Interviewer: The target is a START domain-containing protein from Phytophthora.

Target sequence: MVMHGTVDGTLADCMYGTYAPTNRAWIWRCSHLNERIDDSRILANIRGSTRKDPFQSLTIKWFVKEIPAMLSGIIMRRDYLVLEGTGLARDSRGDTVGYYLLHSVSVPAIPELSEFGIVRGQLSFCYIDRQSGPGRVELYCRGFSDPCGGLIDRLSVAIMADSLLSAAGIIDFAYIKKLTWLMKNKAVSQQNG

Starting binder: MEGPYPGLSDEDIFEAVSRAAEELREFREREARDRSPFSDGSFRFLPAIIDPLESYLRELERR

A model of the two together, with the target as the first chain:
Amino acid sequence: MVMHGTVDGTLADCMYGTYAPTNRAWIWRCSHLNERIDDSRILANIRGSTRKDPFQSLTIKWFVKEIPAMLSGIIMRRDYLVLEGTGLARDSRGDTVGYYLLHSVSVPAIPELSEFGIVRGQLSFCYIDRQSGPGRVELYCRGFSDPCGGLIDRLSVAIMADSLLSAAGIIDFAYIKKLTWLMKNKAVSQQNG
Amino acid sequence: MEGPYPGLSDEDIFEAVSRAAEELREFREREARDRSPFSDGSFRFLPAIIDPLESYLRELERR
Repeated sequence: MVMHGTVDGTLADCMYGTYAPTNRAWIWRCSHLNERIDDSRILANIRGSTRKDPFQSLTIKWFVKEIPAMLSGIIMRRDYLVLEGTGLARDSRGDTVGYYLLHSVSVPAIPELSEFGIVRGQLSFCYIDRQSGPGRVELYCRGFSDPCGGLIDRLSVAIMADSLLSAAGIIDFAYIKKLTWLMKNKAVSQQNG
Repeated sequence: MEGPYPGLSDEDIFEAVSRAAEELREFREREARDRSPFSDGSFRFLPAIIDPLESYLRELERR
């Protein structure tokens, strides 16, 4: 699966909106993007931001995706165990790009939940963001699936892709995060005994 | 936050990242062989993602 599009904004705003290294930030992003998650956990924080890459994050995440009500009698709920990565990189010409990776992993400590009627989903999905001009960011999105994976794997990829296709929502979310930060700093009390 | 899942060991994390890097590298090799548009020299999707993972793995190989 391959998709290409543009959004109005900056590379930094796209990355700021995408960056979700804590459970609170992740749930906040899900809520804003209308991603329906029944349960979620960050199981490992592998890498975090640095001075050179303020958007760097590498985590192992687990979540249960809610199914649309019309499909609840037809398909079972899915959980996902994924490696999520964000950060900045350079393309072959030295221009800065942003990346987002969501790639299924398998860990013996986190067994499948088939006894609870939940199917372990598989997905591999990435974005590359590139500033293409003033106020415009190009998005290159690619999903990877087993060609023999069948309908279930394609449904998982489609569900995740639909959530991430709300790329305009990422820019709006970055703006909301900035406003929230400013409001908190304006509320700082004066020092007065 | 704690839940029904225990914390992951360093070995589990290393294995998960290592397999992810291998799977993504296999996708890259398949695309290069098939002359995919994403193997164009002007932009390379998968090196931008694979290189950070391999950097982490090299850090951890100290034991």

Designer: Every structure and every change in binding here is computed, with no measurement to confirm it.

Interviewer: In the binder's first helix, A16 touches target V105 and E31 pairs with target R142; in the second, F45 meets target I128 and Y140. Would A16→S/E31→D/F45→H be predicted to help or hurt?

Designer: Hurt, badly. No reliable complex emerges. Making two hydrophobic contacts more polar may be responsible.

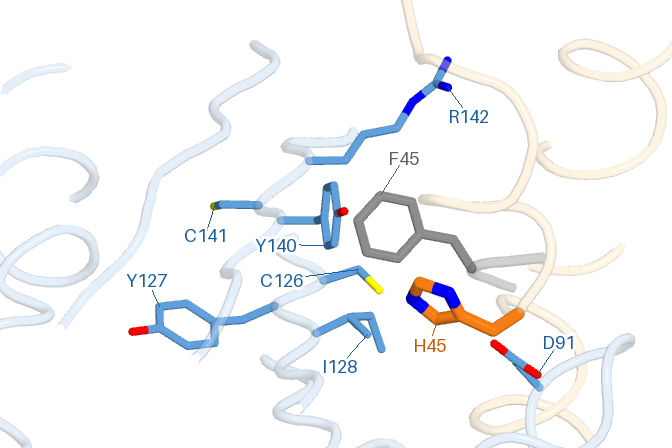
F45→H near target I128 and Y140, with old side chains gray, new ones orange and target residues blue. Dashes in these pictures mark polar contacts in a single prediction; some don't hold up in repeat predictions, and the text doesn't count them.

Interviewer: First-helix E23 hydrogen-bonds to target H103; second-helix P52 contacts target R47 and Y99. Is E23→Q/P52→Q expected to bind worse?

Designer: Yes, worse. Q23 keeps the bond and adds contact with H103. Q52 bonds to target Q56 but gives up both former partners, the likelier cost.

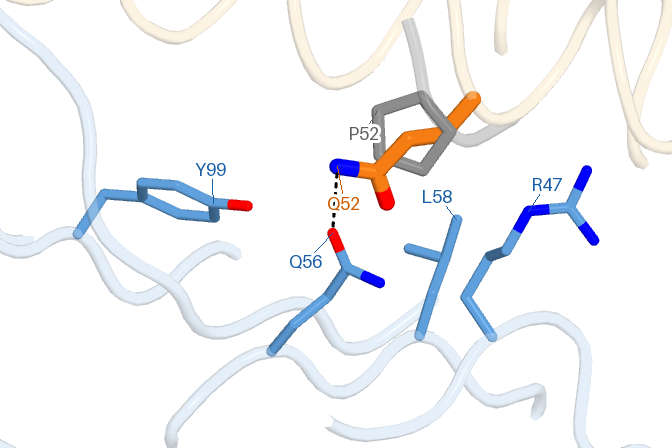
P52→Q with target R47, Q56 and Y99.

Interviewer: Loop residue P6 grazes target I110, second-helix F43 has no steady partner, and F45 meets target I128 and Y140. What would you anticipate from P6→H/F43→L/F45→L?

Designer: A predicted decline. H6 and L43 make no lasting contact, while L45 keeps those neighbors and adds target D91 and V97. The contacts don't explain the drop.

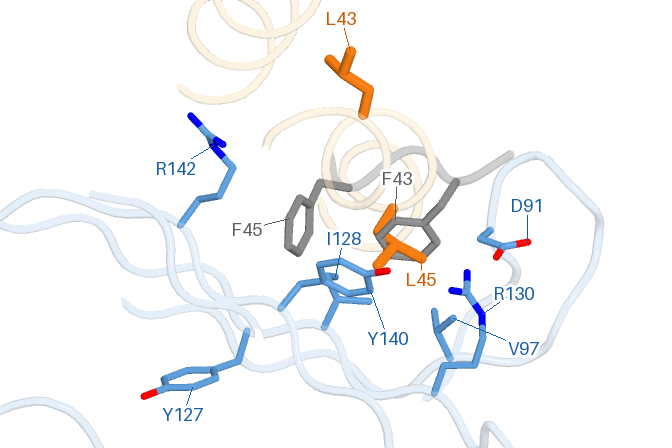
F45→L and F43→L near target V97, I128 and Y140.

Interviewer: E23 bonds to target H103, and neighboring L24 rests against target L101 and H103. In the model, does E23→Q/L24→Y tighten or loosen the complex?

Designer: It tightens it, making this candidate the reference. Q23 again bonds to and leans on H103. Y24 keeps leucine's contacts, reaches target C126 and F144, and hydrogen-bonds to target S124. A ring tipped with a hydroxyl seems to suit this mostly hydrophobic patch, though neither swap is tested alone.

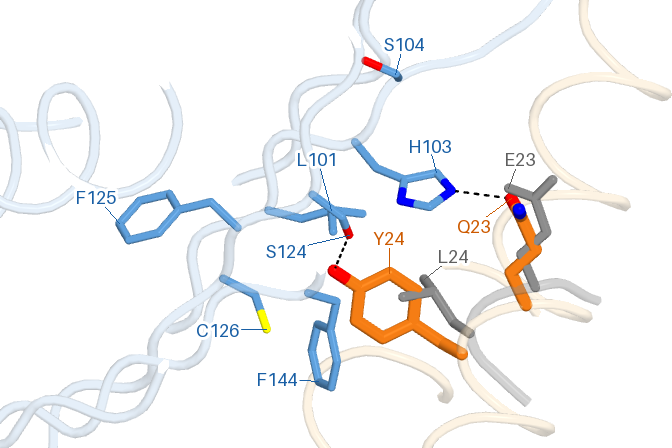
L24→Y and E23→Q with target H103, S124 and F144.

Interviewer: Loop residue L8 nestles against target L43, I60 and I110, first-helix V17 against target L83, and P52 against target Y99. Is L8→E/V17→M/P52→K a tighter or looser binder in prediction?

Designer: Far looser, with no dependable placement. Burying glutamate's charge among hydrophobic side chains is a plausible cause.

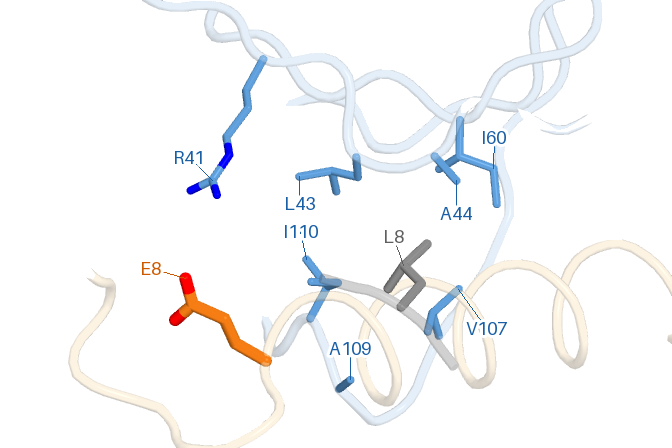
L8→E with target L43, I60 and I110.

Interviewer: F45 now covers target C126, I128 and Y140 through R142; second-helix L53 touches target L58 and L101. Would F45→M/L53→R help or hurt the modelled interaction?

Designer: Hurt, severely. The binder shifts: M45 moves to target A89, R53 finds no stable partner, and Y24 loses its bond to target S124. Both original residues probably help seat the helix.

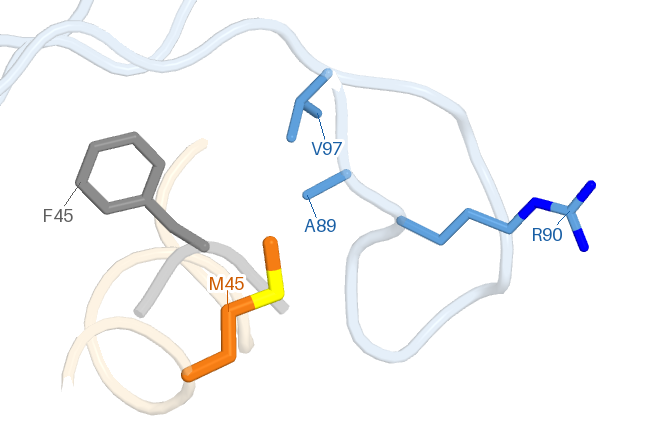
F45→M with target A89, R90 and V97.

Interviewer: First-helix I13 contacts target A44 and I46; second-helix F38 contacts target V2 and R142. Is I13→L/F38→I predicted to bind worse?

Designer: Yes, much worse, and the binding position becomes uncertain. Both swaps stay hydrophobic, so shape may matter too.

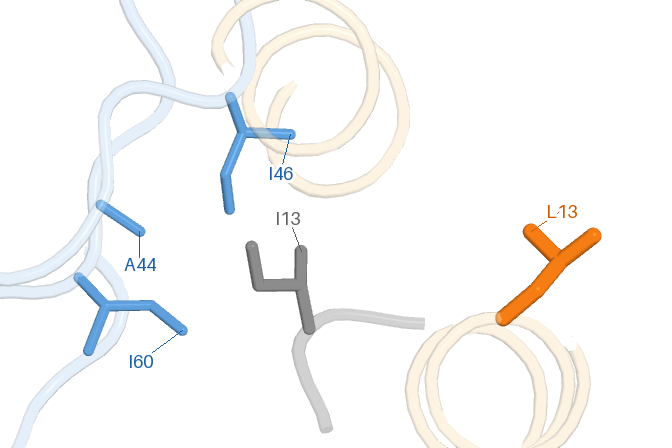
I13→L with target A44, I46 and I60.

Interviewer: Loop residue P4 brushes target R41, A16 touches target V105, and P52 target Y99. What do you anticipate for P4→L/A16→V/P52→L?

Designer: A computed decline. L4 is unengaged, V16 adds target I60, and L52 keeps Y99. But binder V17, I49 and L53 each lose a contact, suggesting that extra bulk disturbs the fit.

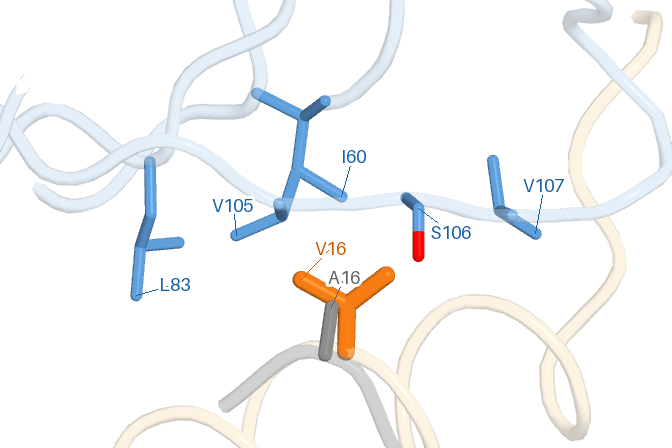
A16→V with target I60 and V105.

Interviewer: Y24 fills the patch around target L101 and F144 and bonds to target S124; second-helix S42 has no regular partner. Does Y24→E/S42→T tighten or loosen the modelled complex?

Designer: It loosens it greatly, leaving no trustworthy arrangement. Glutamate presumably cannot replace the ring's hydrophobic surface.

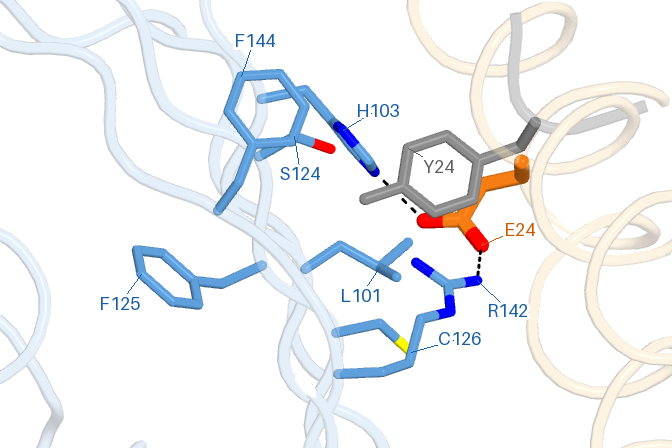
Y24→E with target L101, S124 and F144.

Interviewer: E31 forms a salt bridge with target R142, and second-helix L46 touches target F144. Is E31→D/L46→N expected to be tighter or looser than the reference?

Designer: Looser. D31 preserves the bridge and Y24 gains a bond to target F125's backbone, but polar N46 lets go of F144, which probably outweighs that gain.

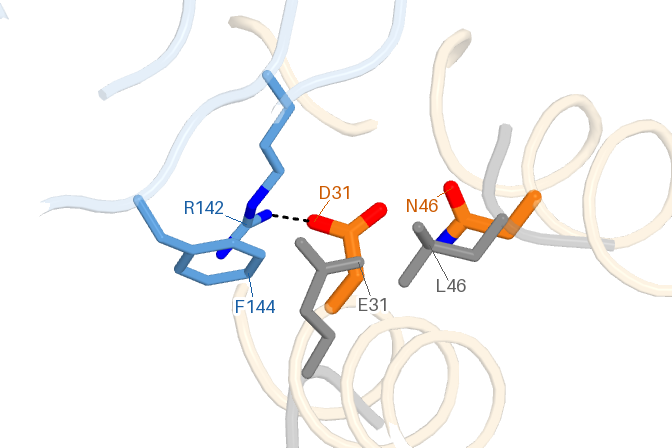
E31→D and L46→N with target R142 and F144.

Interviewer: Again E31 pairs with target R142, and F45 lies across target I128 and Y140. Would E31→I/F45→R help or hurt predicted binding?

Designer: Hurt, heavily, with no convincing complex. Isoleucine cannot form the bridge, and arginine may sit poorly on a hydrophobic patch flanked by target arginines.

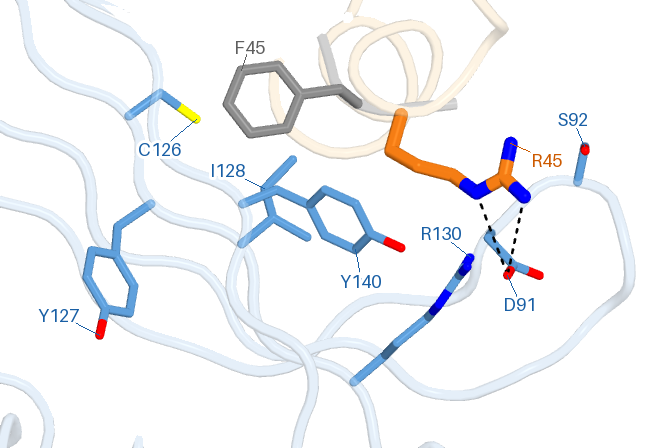
F45→R with target I128, R130 and Y140.

Interviewer: A16 touches target V105, Y24 the patch around target S124, and P52 target Y99. Is A16→M/Y24→M/P52→Y expected to bind worse?

Designer: Yes, far worse; its placement is unresolved. Methionine lacks Y24's ring and hydroxyl, and the other swaps could crowd the interface.

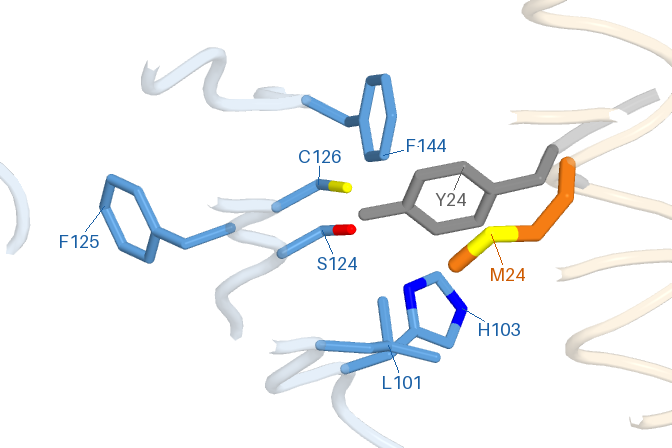
Y24→M with target H103, S124 and F144.

Interviewer: F43 makes no lasting target contact, while second-helix E59 pairs with target R47. What would you anticipate from F43→W/E59→Q?

Designer: A steep predicted decline. W43 finds no partner, and neutral Q59 only skims R47. The lost salt bridge may contribute, though tryptophan could also disturb the binder itself.

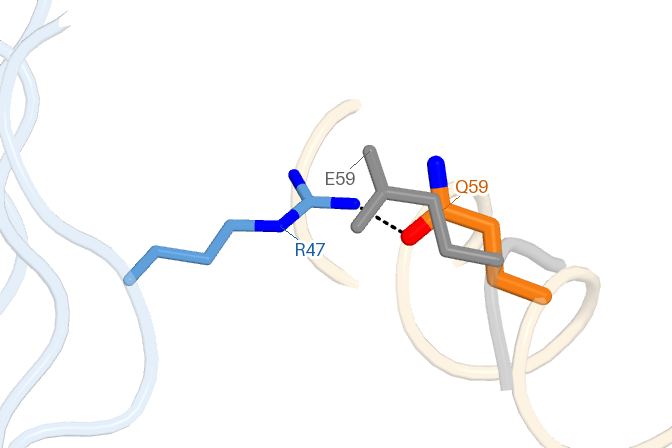
E59→Q with target R47.

Interviewer: First-helix F27 touches target F144, F38 target V2 and R142, and second-helix Y56 target I46, R47 and L58. In the model, does F27→M/F38→H/Y56→L tighten or loosen things?

Designer: It loosens them considerably. M27 keeps F144 and adds R142, and L56 retains its neighbors. H38 disengages, making it the likeliest cause.

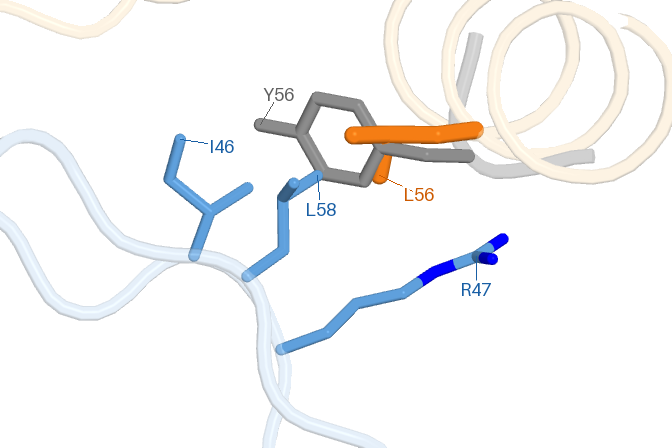
Y56→L with target I46, R47 and L58.

Interviewer: P6 now grazes target R41, and second-helix S55 hydrogen-bonds to target R47. Is P6→L/S55→Q predicted to be tighter or looser?

Designer: Much looser. L6 has no steady contact, and Q55 hardly reaches R47. The lost bond or a floppier loop might matter, but the contacts explain little of so large a drop.

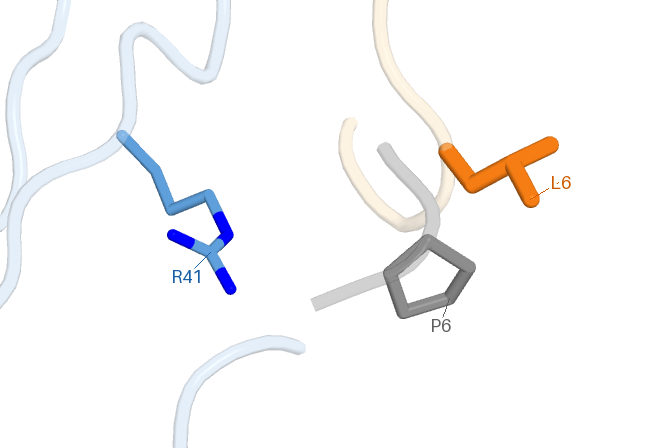
P6→L with target R41.

Interviewer: F38 touches target V2 and R142, second-helix G41 has no stable partner, and Y56 meets target I46, R47 and L58. Would F38→Y/G41→I/Y56→N help or hurt in the model?

Designer: Help, so these swaps join the reference. Y38 keeps V2, N56 keeps only L58, and I41 reaches target H4 and Y140. Binder S42 now bonds to Y140, and binder R44 pairs with target D91, while S55 and E59 release R47. A better grip near the helix's start seems to outweigh losses at its end, though no swap can be credited alone.

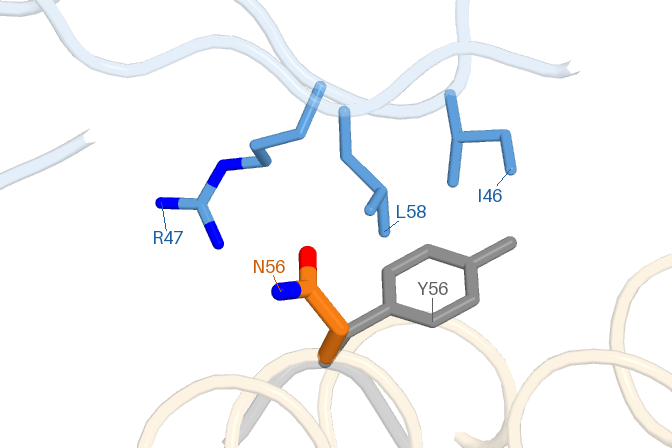
Y56→N with target I46, R47 and L58.

Interviewer: I13 touches target I46, Y24 still bonds to target S124, and second-helix I49 sits among target Y99, L101, C126 and I128. Is I13→V/Y24→F/I49→N expected to bind worse?

Designer: Yes, far worse, without a credible placement. Phenylalanine cannot make the S124 bond, and asparagine brings polarity into a hydrophobic cluster; either could be costly.

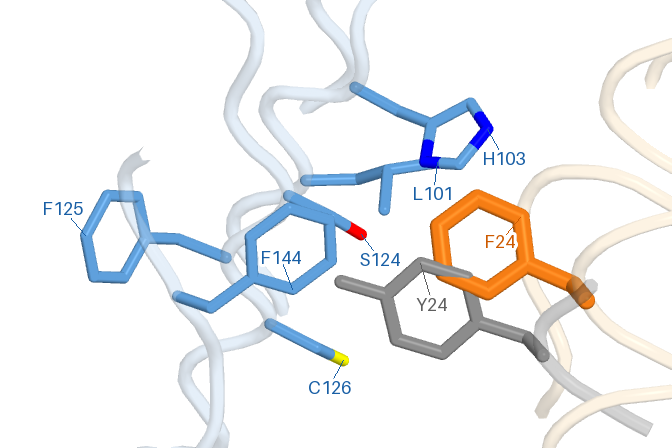
Y24→F with target H103, S124 and F144.

Interviewer: Loop residue E2 skims target D39. Second-helix R44 pairs with target D91 and D95, despite nearby target R93 and R130, and P52 touches target A89 and Y99. What do you anticipate for E2→S/R44→S/P52→K?

Designer: A large predicted decline. S2 still skims D39, but S44 and K52 disengage, the binder shifts, and Y24 loses its S124 bond. Losing the salt bridges and proline's contacts probably unseats it.

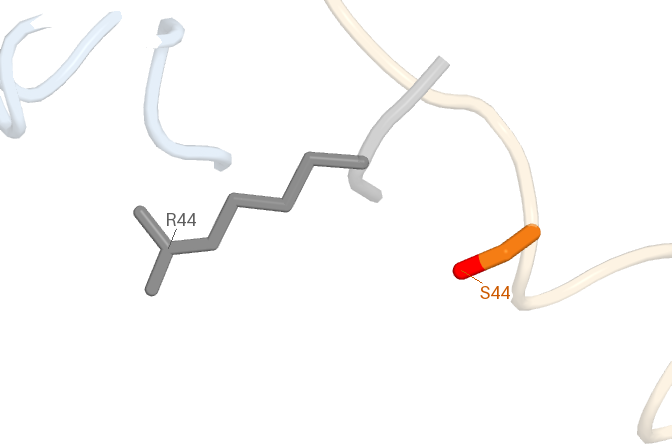
R44→S, with the old binder laid onto the new pose and no target residue close enough to draw.

Interviewer: Which candidate comes out best overall?

Designer: The one carrying E23→Q/L24→Y/F38→Y/G41→I/Y56→N, predicted to bind far better than the start, with a confidently modelled interface.

Final binder: MEGPYPGLSDEDIFEAVSRAAEQYREFREREARDRSPYSDISFRFLPAIIDPLESNLRELERR

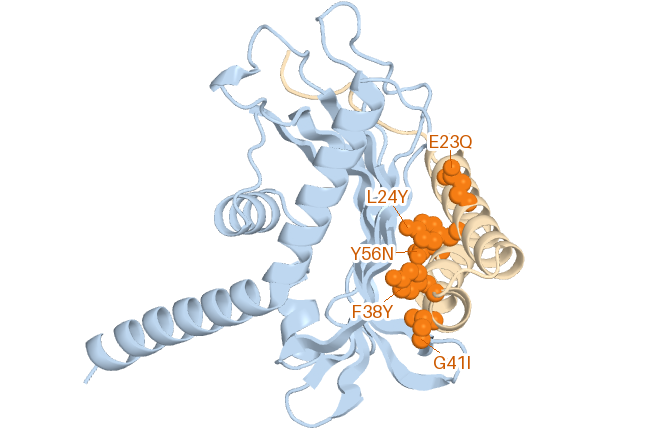
The final complex, with the target pale blue, the binder pale orange and changed side chains as orange spheres.

Interviewer: What does this target want from a binder?

Designer: The predictions favor broad hydrophobic coverage of its strands, although grouped swaps leave individual preferences tentative. In the binder's loop and first helix, that means L8 and I13 toward target L43, I60 and I46, a small residue at 16, and tyrosine at 24, covering target L101 and F144 while bonding to S124. In the second helix, they favor aromatics at 38 and 45, compact P52, and aliphatic I41, I49 and L53, spanning the target from V2 and Y140 across I128 to L101.

Polar partners complete the fit: binder Q23 with target H103, an acid at 31 with target R142, and binder R44 with target D91 and D95. Bonds to target R47 appear tradable for gains elsewhere. The predictions disfavor charged or polar replacements in the hydrophobic patches, extra bulk at 16 and 52, and giving up the rings of Y24 or F45.